Shaping a minibinder against a Burkholderiaceae peptidase

The target is Peptidase S1 and S6 chymotrypsin/Hap from Burkholderiaceae, possibly a single domain of it: MHPLTDAERRKSDLPQGLMVESTPEGAAKAGIQPGDIVLGVNDALVESQEKLAAATSTTGKKVSLLIQRNRARSFVSVDLK

The starting binder is: SSLLGRMKNLFLKEAPEKFKKAGKAIFDEVRKEYGSNLSMEEIMSIMAKKFDPVGIEASLAMAKVINKFEN

Here is the predicted structure of the unmutated complex.
């Protein structure tokens, strides 16, 4: 994952997010794909991989993500354990 | 008590005040259109579409509710 570049923000009309570059097996099983943009977790916008990691460390067995794909937003639940 | 109804109650308790009226209307609309016997997967799919025009912050408030019922 990487923070959205200026070009990616402009193209997506998003102020911030994390671009998915590759998917570990757990994220792939949840239906996350390269090119998805992670917008937030647990009512919080995320702009860095560190903030995403911090949120997942305080979440129980699953994390609920808000993502954007093809200009449409979706909720995705990812098993952490 | 249905999953949809319990999620509505939590949303109205914990979401920012500025989204409570819109959220209540969405939950009531979903119950009317789809009934109250929806799975979490169905609720997630439907609510993503319903909350999209309200905005990202409103959608995040809904994501928090989803997370609470999954943990």
């Amino acid at each position: 994952m990487h923070p959205l570049t200026d070009a990616e923000r402009r193209k997506s009309d998003l102020p911030q997010g994390l671009m998915v570059e590759s998917t570990p097996e757990g994220a792939a099983k949840a239906g996350i794909q390269p090119g998805d943009i992670v917008l937030g977790v647990n009512d919080a916008l995320v702009e860095s991989q560190e903030k995403l990691a911090a949120a997942t460390s305080t979440t129980g067995k699953k994390v609920s993500l808000l993502i954007q794909r093809n200009r449409a937003r979706s909720f995705v639940s990812v098993d952490l354990k | 008590s249905s999953l949809l109804g319990r999620m509505k109650n939590l949303f109205l308790k914990e979401a920012p005040e500025k989204f409570k009226k819109a959220g209540k209307a969405i939950f009531d609309e979903v119950r009317k259109e789809y009934g109250s016997n929806l799975s979490m997967e169905e609720i997630m799919s439907i609510m993503a579409k319903k909350f999209d025009p309200v905005g990202i912050e409103a959608s995040l408030a809904m994501a928090k509710v989803i997370n609470k019922f999954e943990n």

Every structure and binding effect described here is computed, not measured.

What does p.Asn67Glu/p.Asn71Thr in the binder do to binding? The prediction is unfavourable: binding suffers. Asn67, on the binder's fourth helix, hydrogen-bonds to target Asn42 and Ser64, and Asn71, in the loop beyond, to the backbone of target Lys61 and Lys62. Glu67 merely rests against Asn42, and Thr71 finds no steady partner. Either loss could be responsible. The starting sequence remains the working design, the best so far, on which the next step builds.

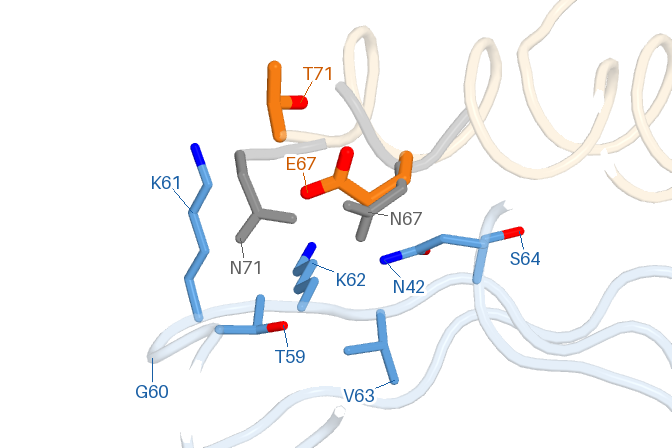
Here p.Asn67Glu/p.Asn71Thr appears with old side chains in gray, new ones in orange, and target residues including Asn42, Lys61 and Lys62 in blue. Each close-up shows one of several predicted models, with close polar atoms joined by dashes; the description keeps to bonds found in a majority of the models.

Does binding rise after p.Ala63Asn? Yes, it is predicted to rise. Ala63, on the fourth helix, touches only target Phe75. Asparagine keeps that contact and adds hydrogen bonds to the backbone of target Asn42 and Ser64. Its short amide can both donate and accept, so it probably satisfies backbone groups that a methyl cannot. The mutation joins the working design.

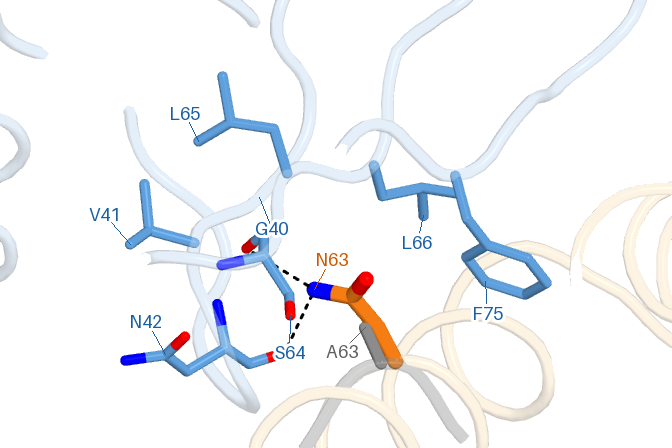
The p.Ala63Asn site is shown with target Asn42, Ser64 and Phe75.

How does p.Leu60Tyr/p.Asn71Val compare with the working design in affinity? It is predicted to fall short. On the fourth helix, Tyr60 covers much of leucine's patch, including target Gly40, Leu45 and Leu66, and adds a hydrogen bond to the backbone of target Leu39. Val71, however, has no polar side chain to hold the backbone of target Lys61 and Lys62. This step cannot divide the blame, and neither mutation is kept.

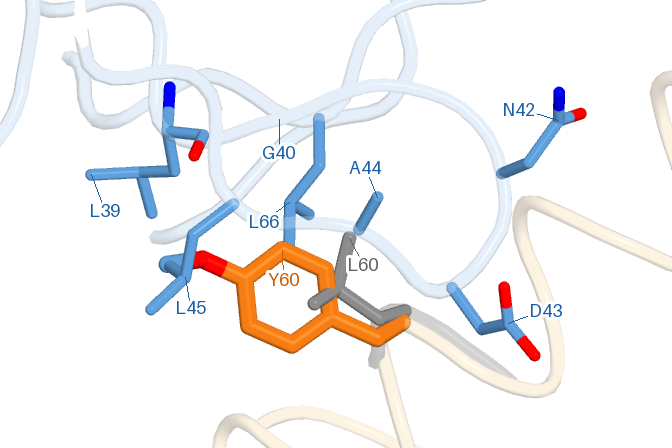
The p.Leu60Tyr mutation is drawn among target Leu39, Gly40, Leu45 and Leu66.

How does p.Ser59Met affect the bound state? Its modelled stability is essentially unaltered. Ser59, on the fourth helix, lies against target Leu66, and the longer methionine also reaches target Arg73 and Phe75. Meanwhile, binder Asp52 loses its backbone hydrogen bond and close packing with Arg73. The gain and loss may cancel, and serine stays.

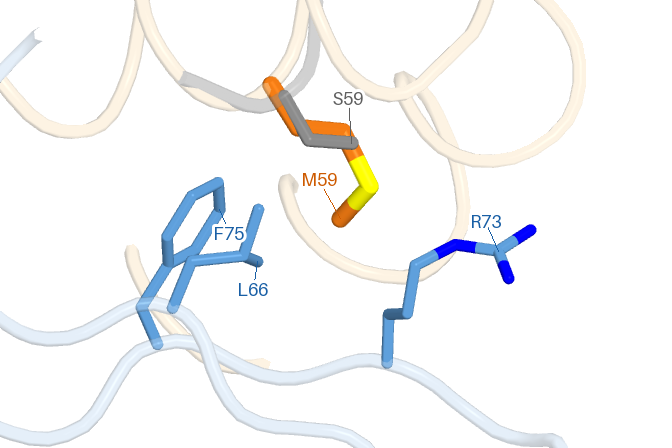
Target Leu66, Arg73 and Phe75 are shown around p.Ser59Met.

Does p.Gly55Val/p.Glu70Leu sacrifice binding strength? No, predicted strength is preserved. Binder loop residue 55 only grazes target Arg73, whether glycine or valine. At the end of the fourth helix, Leu70 trades glutamate's hydrogen bonds to target Ser64 and Ser77 for nonpolar contact along target Lys62, Val63 and Ser64. The exchange looks roughly even, and the working design is unchanged.

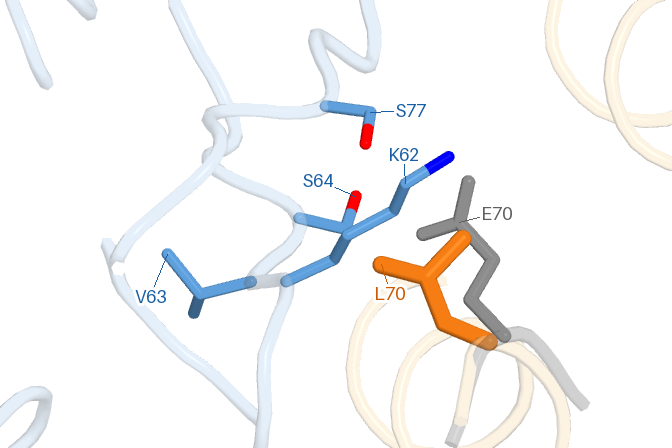
The p.Glu70Leu mutation appears beside target Lys62, Val63, Ser64 and Ser77.

Does the p.Glu70Tyr variant bind less well than the working design? No, it is expected to bind about as well. The ring lies across target Lys62, Val63, Ser64 and Ser77, while the hydrogen bonds from position 70 to the serines disappear again. Those bonds seem dispensable, at least when broader contact replaces them. Glu70 stays.

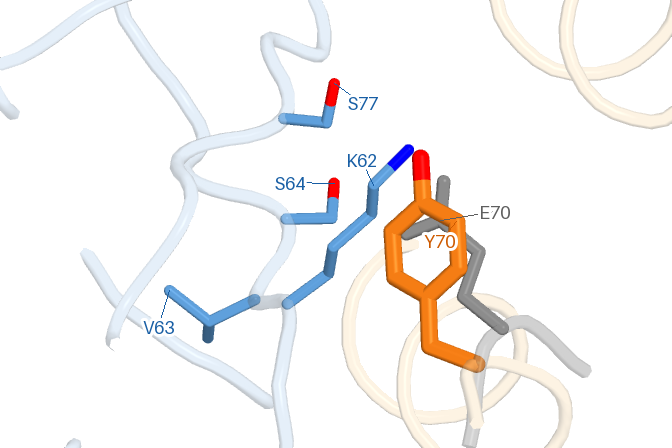
Target Lys62, Val63, Ser64 and Ser77 are drawn with p.Glu70Tyr.

What is the effect of p.Asn63Lys on binding? It is strongly unfavourable: predicted binding suffers badly. Lysine still bonds to the backbone of target Asn42 and Ser64 and touches additional residues, so its own contacts do not explain the fall. Binder Leu60, though, loses target Gly40 and Leu66, and binder Met44 loses target Val76. A long, charged side chain may be costly to bury here and may displace its neighbours. Asn63 is retained.

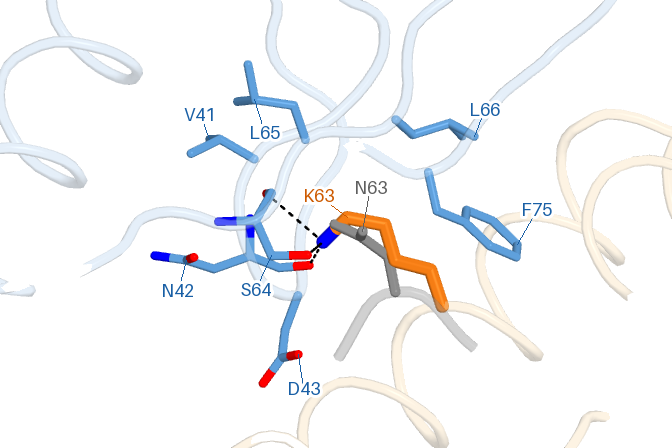
The p.Asn63Lys site is shown with target Asn42, Ser64, Leu65, Leu66 and Phe75.

Does p.Glu70Asp raise binding? No, computed binding stays flat. Aspartate is one carbon shorter but keeps the negative charge, the contact with target Lys62 and the hydrogen bond to target Ser77. It lets go of target Ser64, which gains a bond from binder Asn63. With no clear benefit, the mutation is set aside.

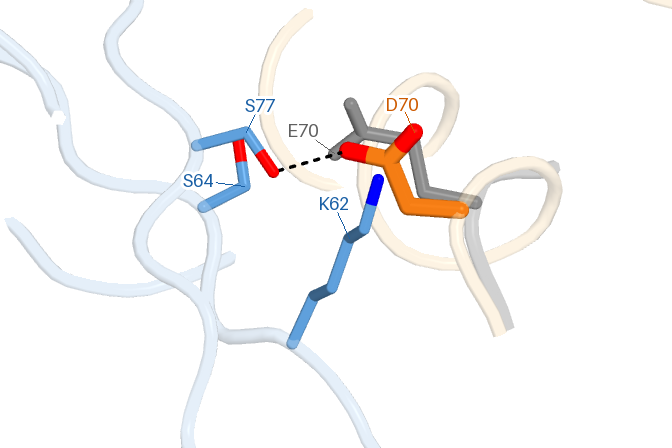
The p.Glu70Asp mutation is drawn with target Lys62, Ser64 and Ser77.

How does the affinity of p.Glu41Lys compare with that of the working design? The predictions match closely. Position 41, on the binder's third helix, makes no lasting contact with the target as either glutamate or lysine, which is probably why even a charge reversal passes unnoticed. Glu41 remains.

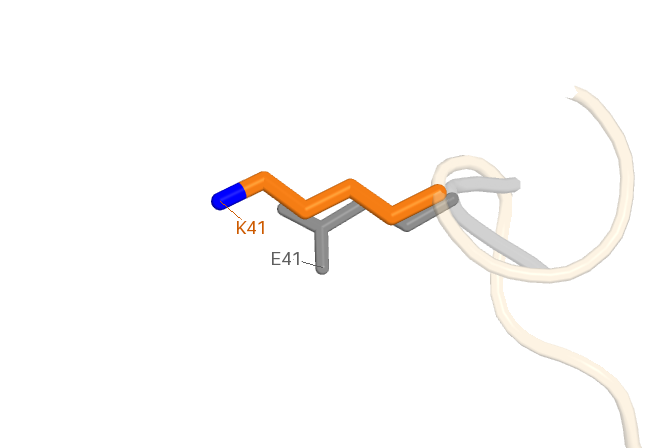
The p.Glu41Lys site has no target residue close enough to draw.

What does p.Asp52Glu do to the bound state? It is predicted to stabilise it. Asp52, on the third helix, forms a salt bridge with target Arg73 and bonds to it through the binder's backbone. Glu52 loses the salt bridge but stays against Arg73, and its side chain now bonds to that residue's backbone. Binder Ala48 also gains contact with target Ser74. The extra reach may let the helix settle more comfortably, and Glu52 is carried forward.

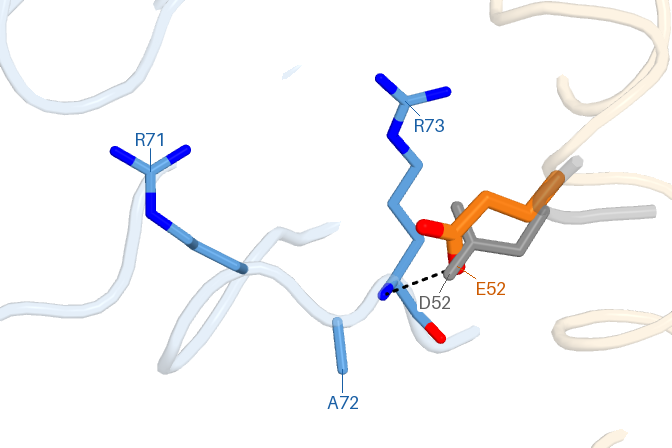
Target Arg71, Ala72 and Arg73 are shown beside p.Asp52Glu.

Does p.Glu70Arg cost binding strength? Yes, predicted strength is sacrificed. Arginine keeps the hydrogen bond to target Ser77 but leaves target Lys62, and binder Asn67 loses its bond to that lysine's backbone. Since acidic and uncharged residues are tolerated at position 70, repulsion between positive charges is a plausible cause. The working design keeps glutamate.

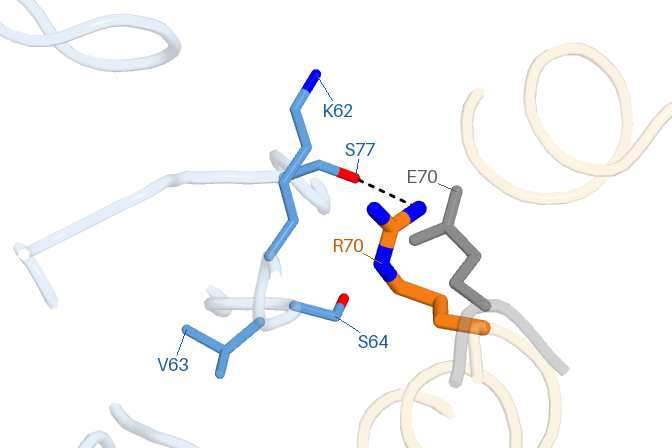
The p.Glu70Arg mutation appears with target Lys62, Val63, Ser64 and Ser77.

Does p.Ile56Glu/p.Ile66Phe bind less well than the working design? Yes, less well, according to the prediction. Both positions are on the fourth helix. Glu56 gains a salt bridge to target Arg73 but gives up isoleucine's hydrophobic contact with target Leu39, while Phe66 meets target Phe75 as isoleucine does. The lost Leu39 contact is a reasonable suspect, although the larger ring at 66 could also matter. Both mutations are dropped.

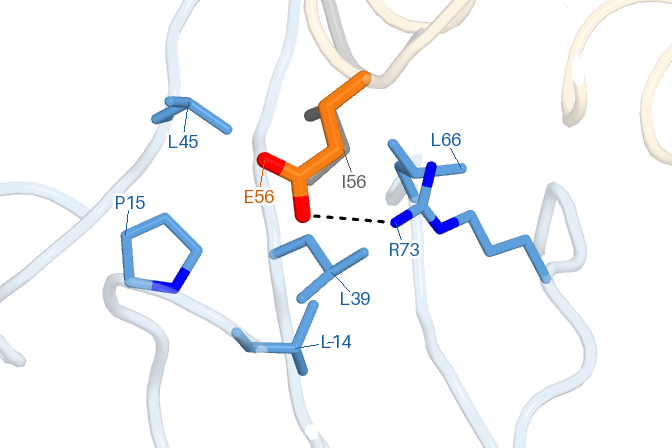
The p.Ile56Glu site is drawn with target Leu39, Leu45, Leu66 and Arg73.

What effect does p.Met44Lys/p.Leu60Ile have? A favourable one: modelled binding improves. On the third helix, Lys44 stays against target Phe75 and exchanges methionine's contact with target Val76 for a hydrogen bond to target Ser77, as suits a greasy stem with a polar tip. Ile60 keeps target Gly40, Asp43, Ala44 and Leu66 but releases Leu45, and binder Lys64 loses its salt bridge to Asp43. Neither mutation can be credited alone, and both enter the working design.

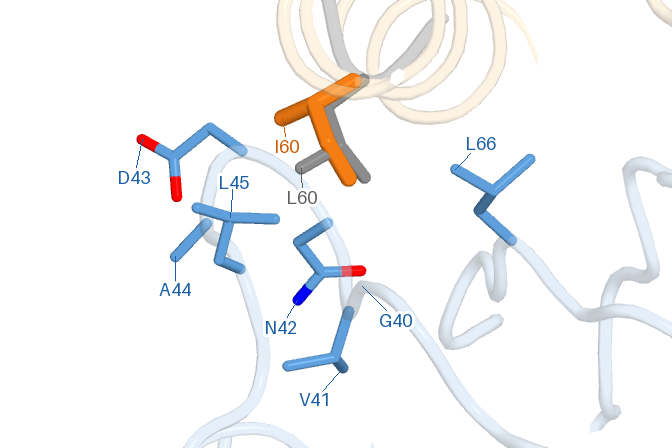
Target Gly40, Asp43, Ala44, Leu45 and Leu66 are shown around p.Leu60Ile.

Does binding rise with p.Asn71Trp? No, it is predicted to fall sharply. The binder's terminal asparagine nestles against target Gly60 and bonds to the backbone of target Lys61 and Lys62, whereas tryptophan only brushes Lys62. Binder Asn67 also loses hydrogen bonds to target Asn42 and Lys62. With position 71 changed alone, the result suggests that its small amide fastens this end of the binder. Asn71 stays.

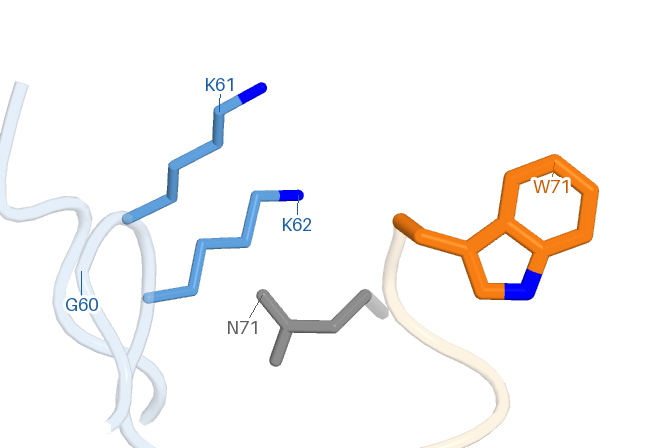
The p.Asn71Trp mutation is shown by target Gly60, Lys61 and Lys62.

How does p.Glu52Ser/p.Glu70Asp measure up to the working design? Its computed affinity is a close match. Ser52 replaces glutamate's packing against target Arg73 with a hydrogen bond from its own backbone, and Asp70 preserves the links to target Lys62 and Ser77. A long acidic side chain at 52 therefore seems unnecessary in this setting, so reach alone may not explain the earlier gain. Neither mutation is adopted.

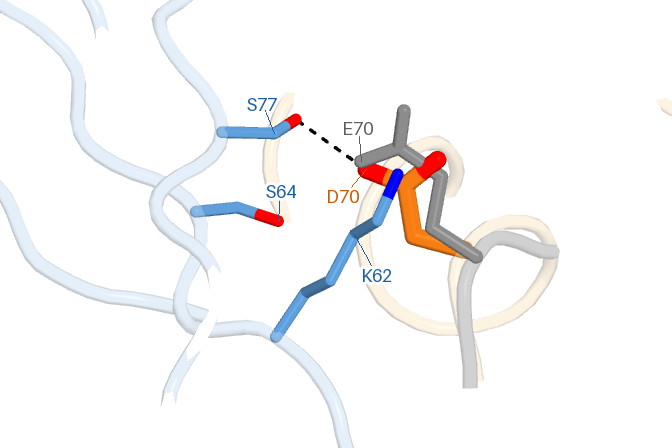
The p.Glu70Asp half of this step appears with target Lys62, Ser64 and Ser77.

What impact does p.Met47Leu have on the bound state? Its predicted stability is about the same. Methionine and leucine both just skim target Phe75 from the third helix, so this swap between hydrophobic residues probably has little to act on. Met47 is retained.

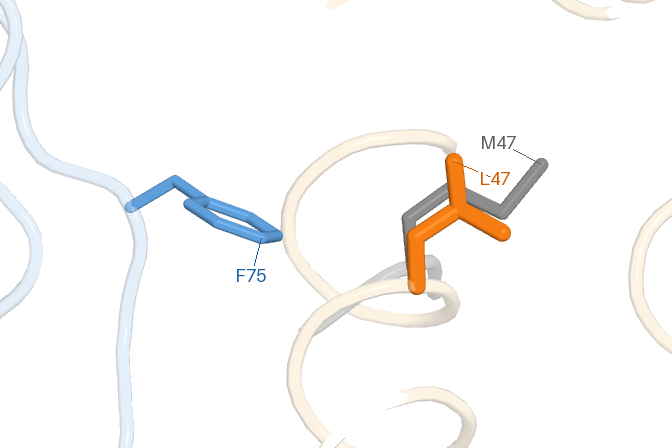
The p.Met47Leu site is drawn with target Phe75.

Does p.Ile60Tyr sacrifice binding strength? Yes, the predicted loss is large. Tyrosine bonds to the backbone of target Leu39 and touches target Leu45 and Leu66, but abandons isoleucine's contacts with target Gly40, Asp43 and Ala44. The ring is probably too bulky to sit where the branched side chains do, which also fits the earlier step containing Tyr60. Ile60 remains.

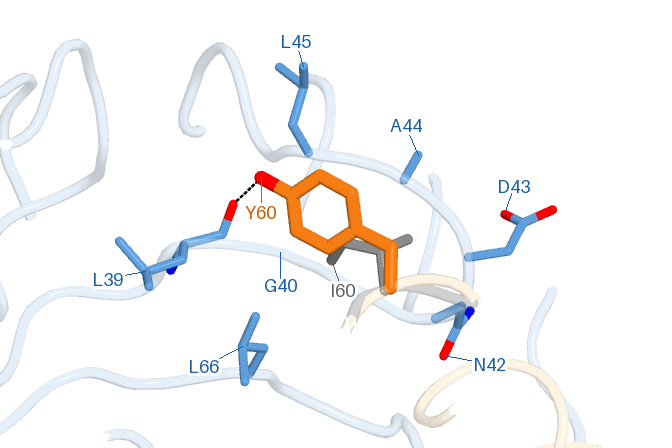
The p.Ile60Tyr mutation appears among target Leu39, Gly40, Asp43, Ala44, Leu45 and Leu66.

Does p.Asn63Ala/p.Asn71Ser bind less well than the working design? Yes, it is expected to bind far less well. Ala63 cannot reproduce asparagine's bonds to the backbone of target Asn42 and Ser64. Ser71 is polar but apparently too short, and scarcely reaches target Lys62. Their shares cannot be separated, though earlier single mutations suggest that both positions matter. Both asparagines are kept.

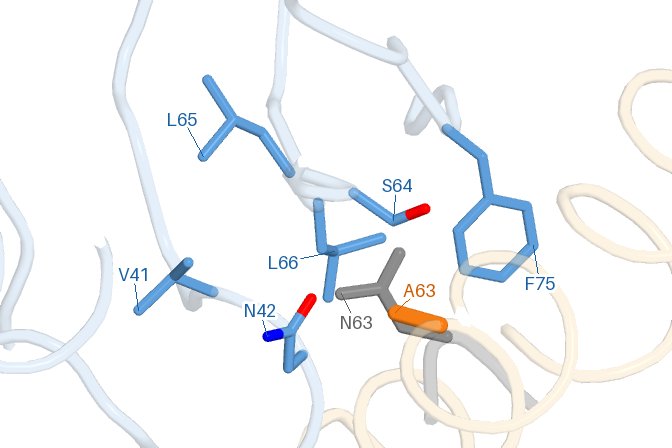
Target Asn42, Ser64 and Phe75 are drawn around p.Asn63Ala.

How does p.Lys64Asn affect binding? The effect is neutral, with predicted binding essentially unaltered. Lys64, on the fourth helix, already lacks its salt bridge to target Asp43 and simply leans on that residue. Asparagine does the same, suggesting that the charge adds little here. The working design keeps lysine.

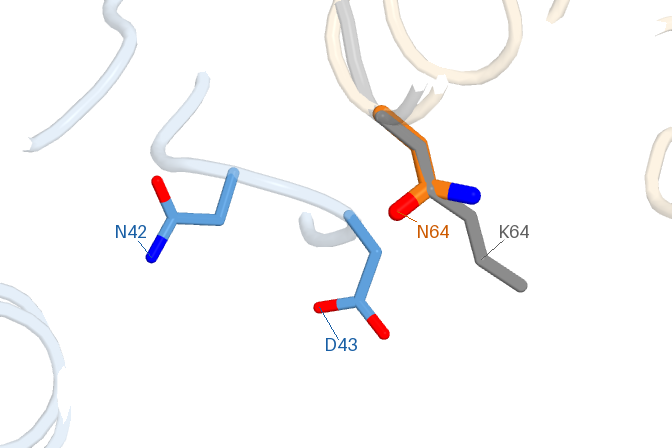
The p.Lys64Asn site is shown with target Asn42 and Asp43.

The best design overall carries p.Met44Lys/p.Asp52Glu/p.Leu60Ile/p.Ala63Asn. It is predicted to bind far better than the start, with a confidently modelled interface. Its sequence is: SSLLGRMKNLFLKEAPEKFKKAGKAIFDEVRKEYGSNLSMEEIKSIMAKKFEPVGIEASIAMNKVINKFEN

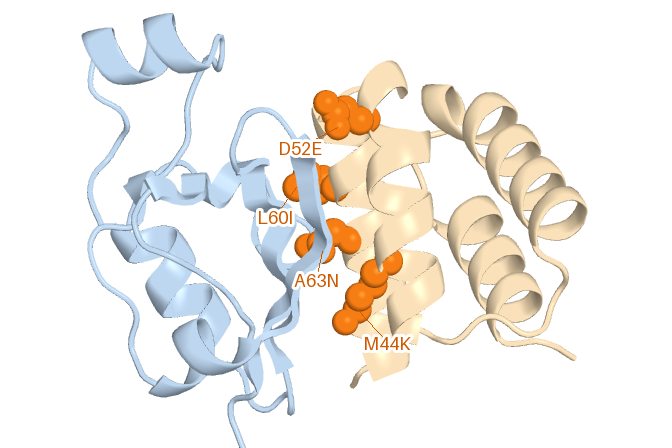
The whole final complex shows the target in pale blue, the binder in pale orange and the side chains that differ from the start as orange spheres.

Against this target, the predictions favour short amides that hydrogen-bond to its backbone. Binder Asn63 engages target Asn42 and Ser64, and binder Asn71 engages target Lys61 and Lys62. Between them, binder Asn67 joins the same network, although it is never mutated alone.

They also favour moderately sized hydrophobic residues beside that network: binder Ile60 against target Gly40, Ala44 and Leu66, and probably Ile56 against target Leu39. Binder Ala48, Ser59, Met62 and Ile66 surround target Phe75, along with Lys44, whose benefit is seen only together with Ile60. The edges are more forgiving. Binder position 52 does better with glutamate than aspartate, yet appears to tolerate serine, and position 70 accepts acidic or uncharged side chains.

The choices to avoid in the binder are lysine at 63, tyrosine at 60, arginine at 70 and, less certainly, glutamate at 56. Every variant that replaces Asn71 is also predicted to bind worse. An added hydrogen bond or salt bridge is no promise of better predicted binding, especially when existing packing is lost to make it.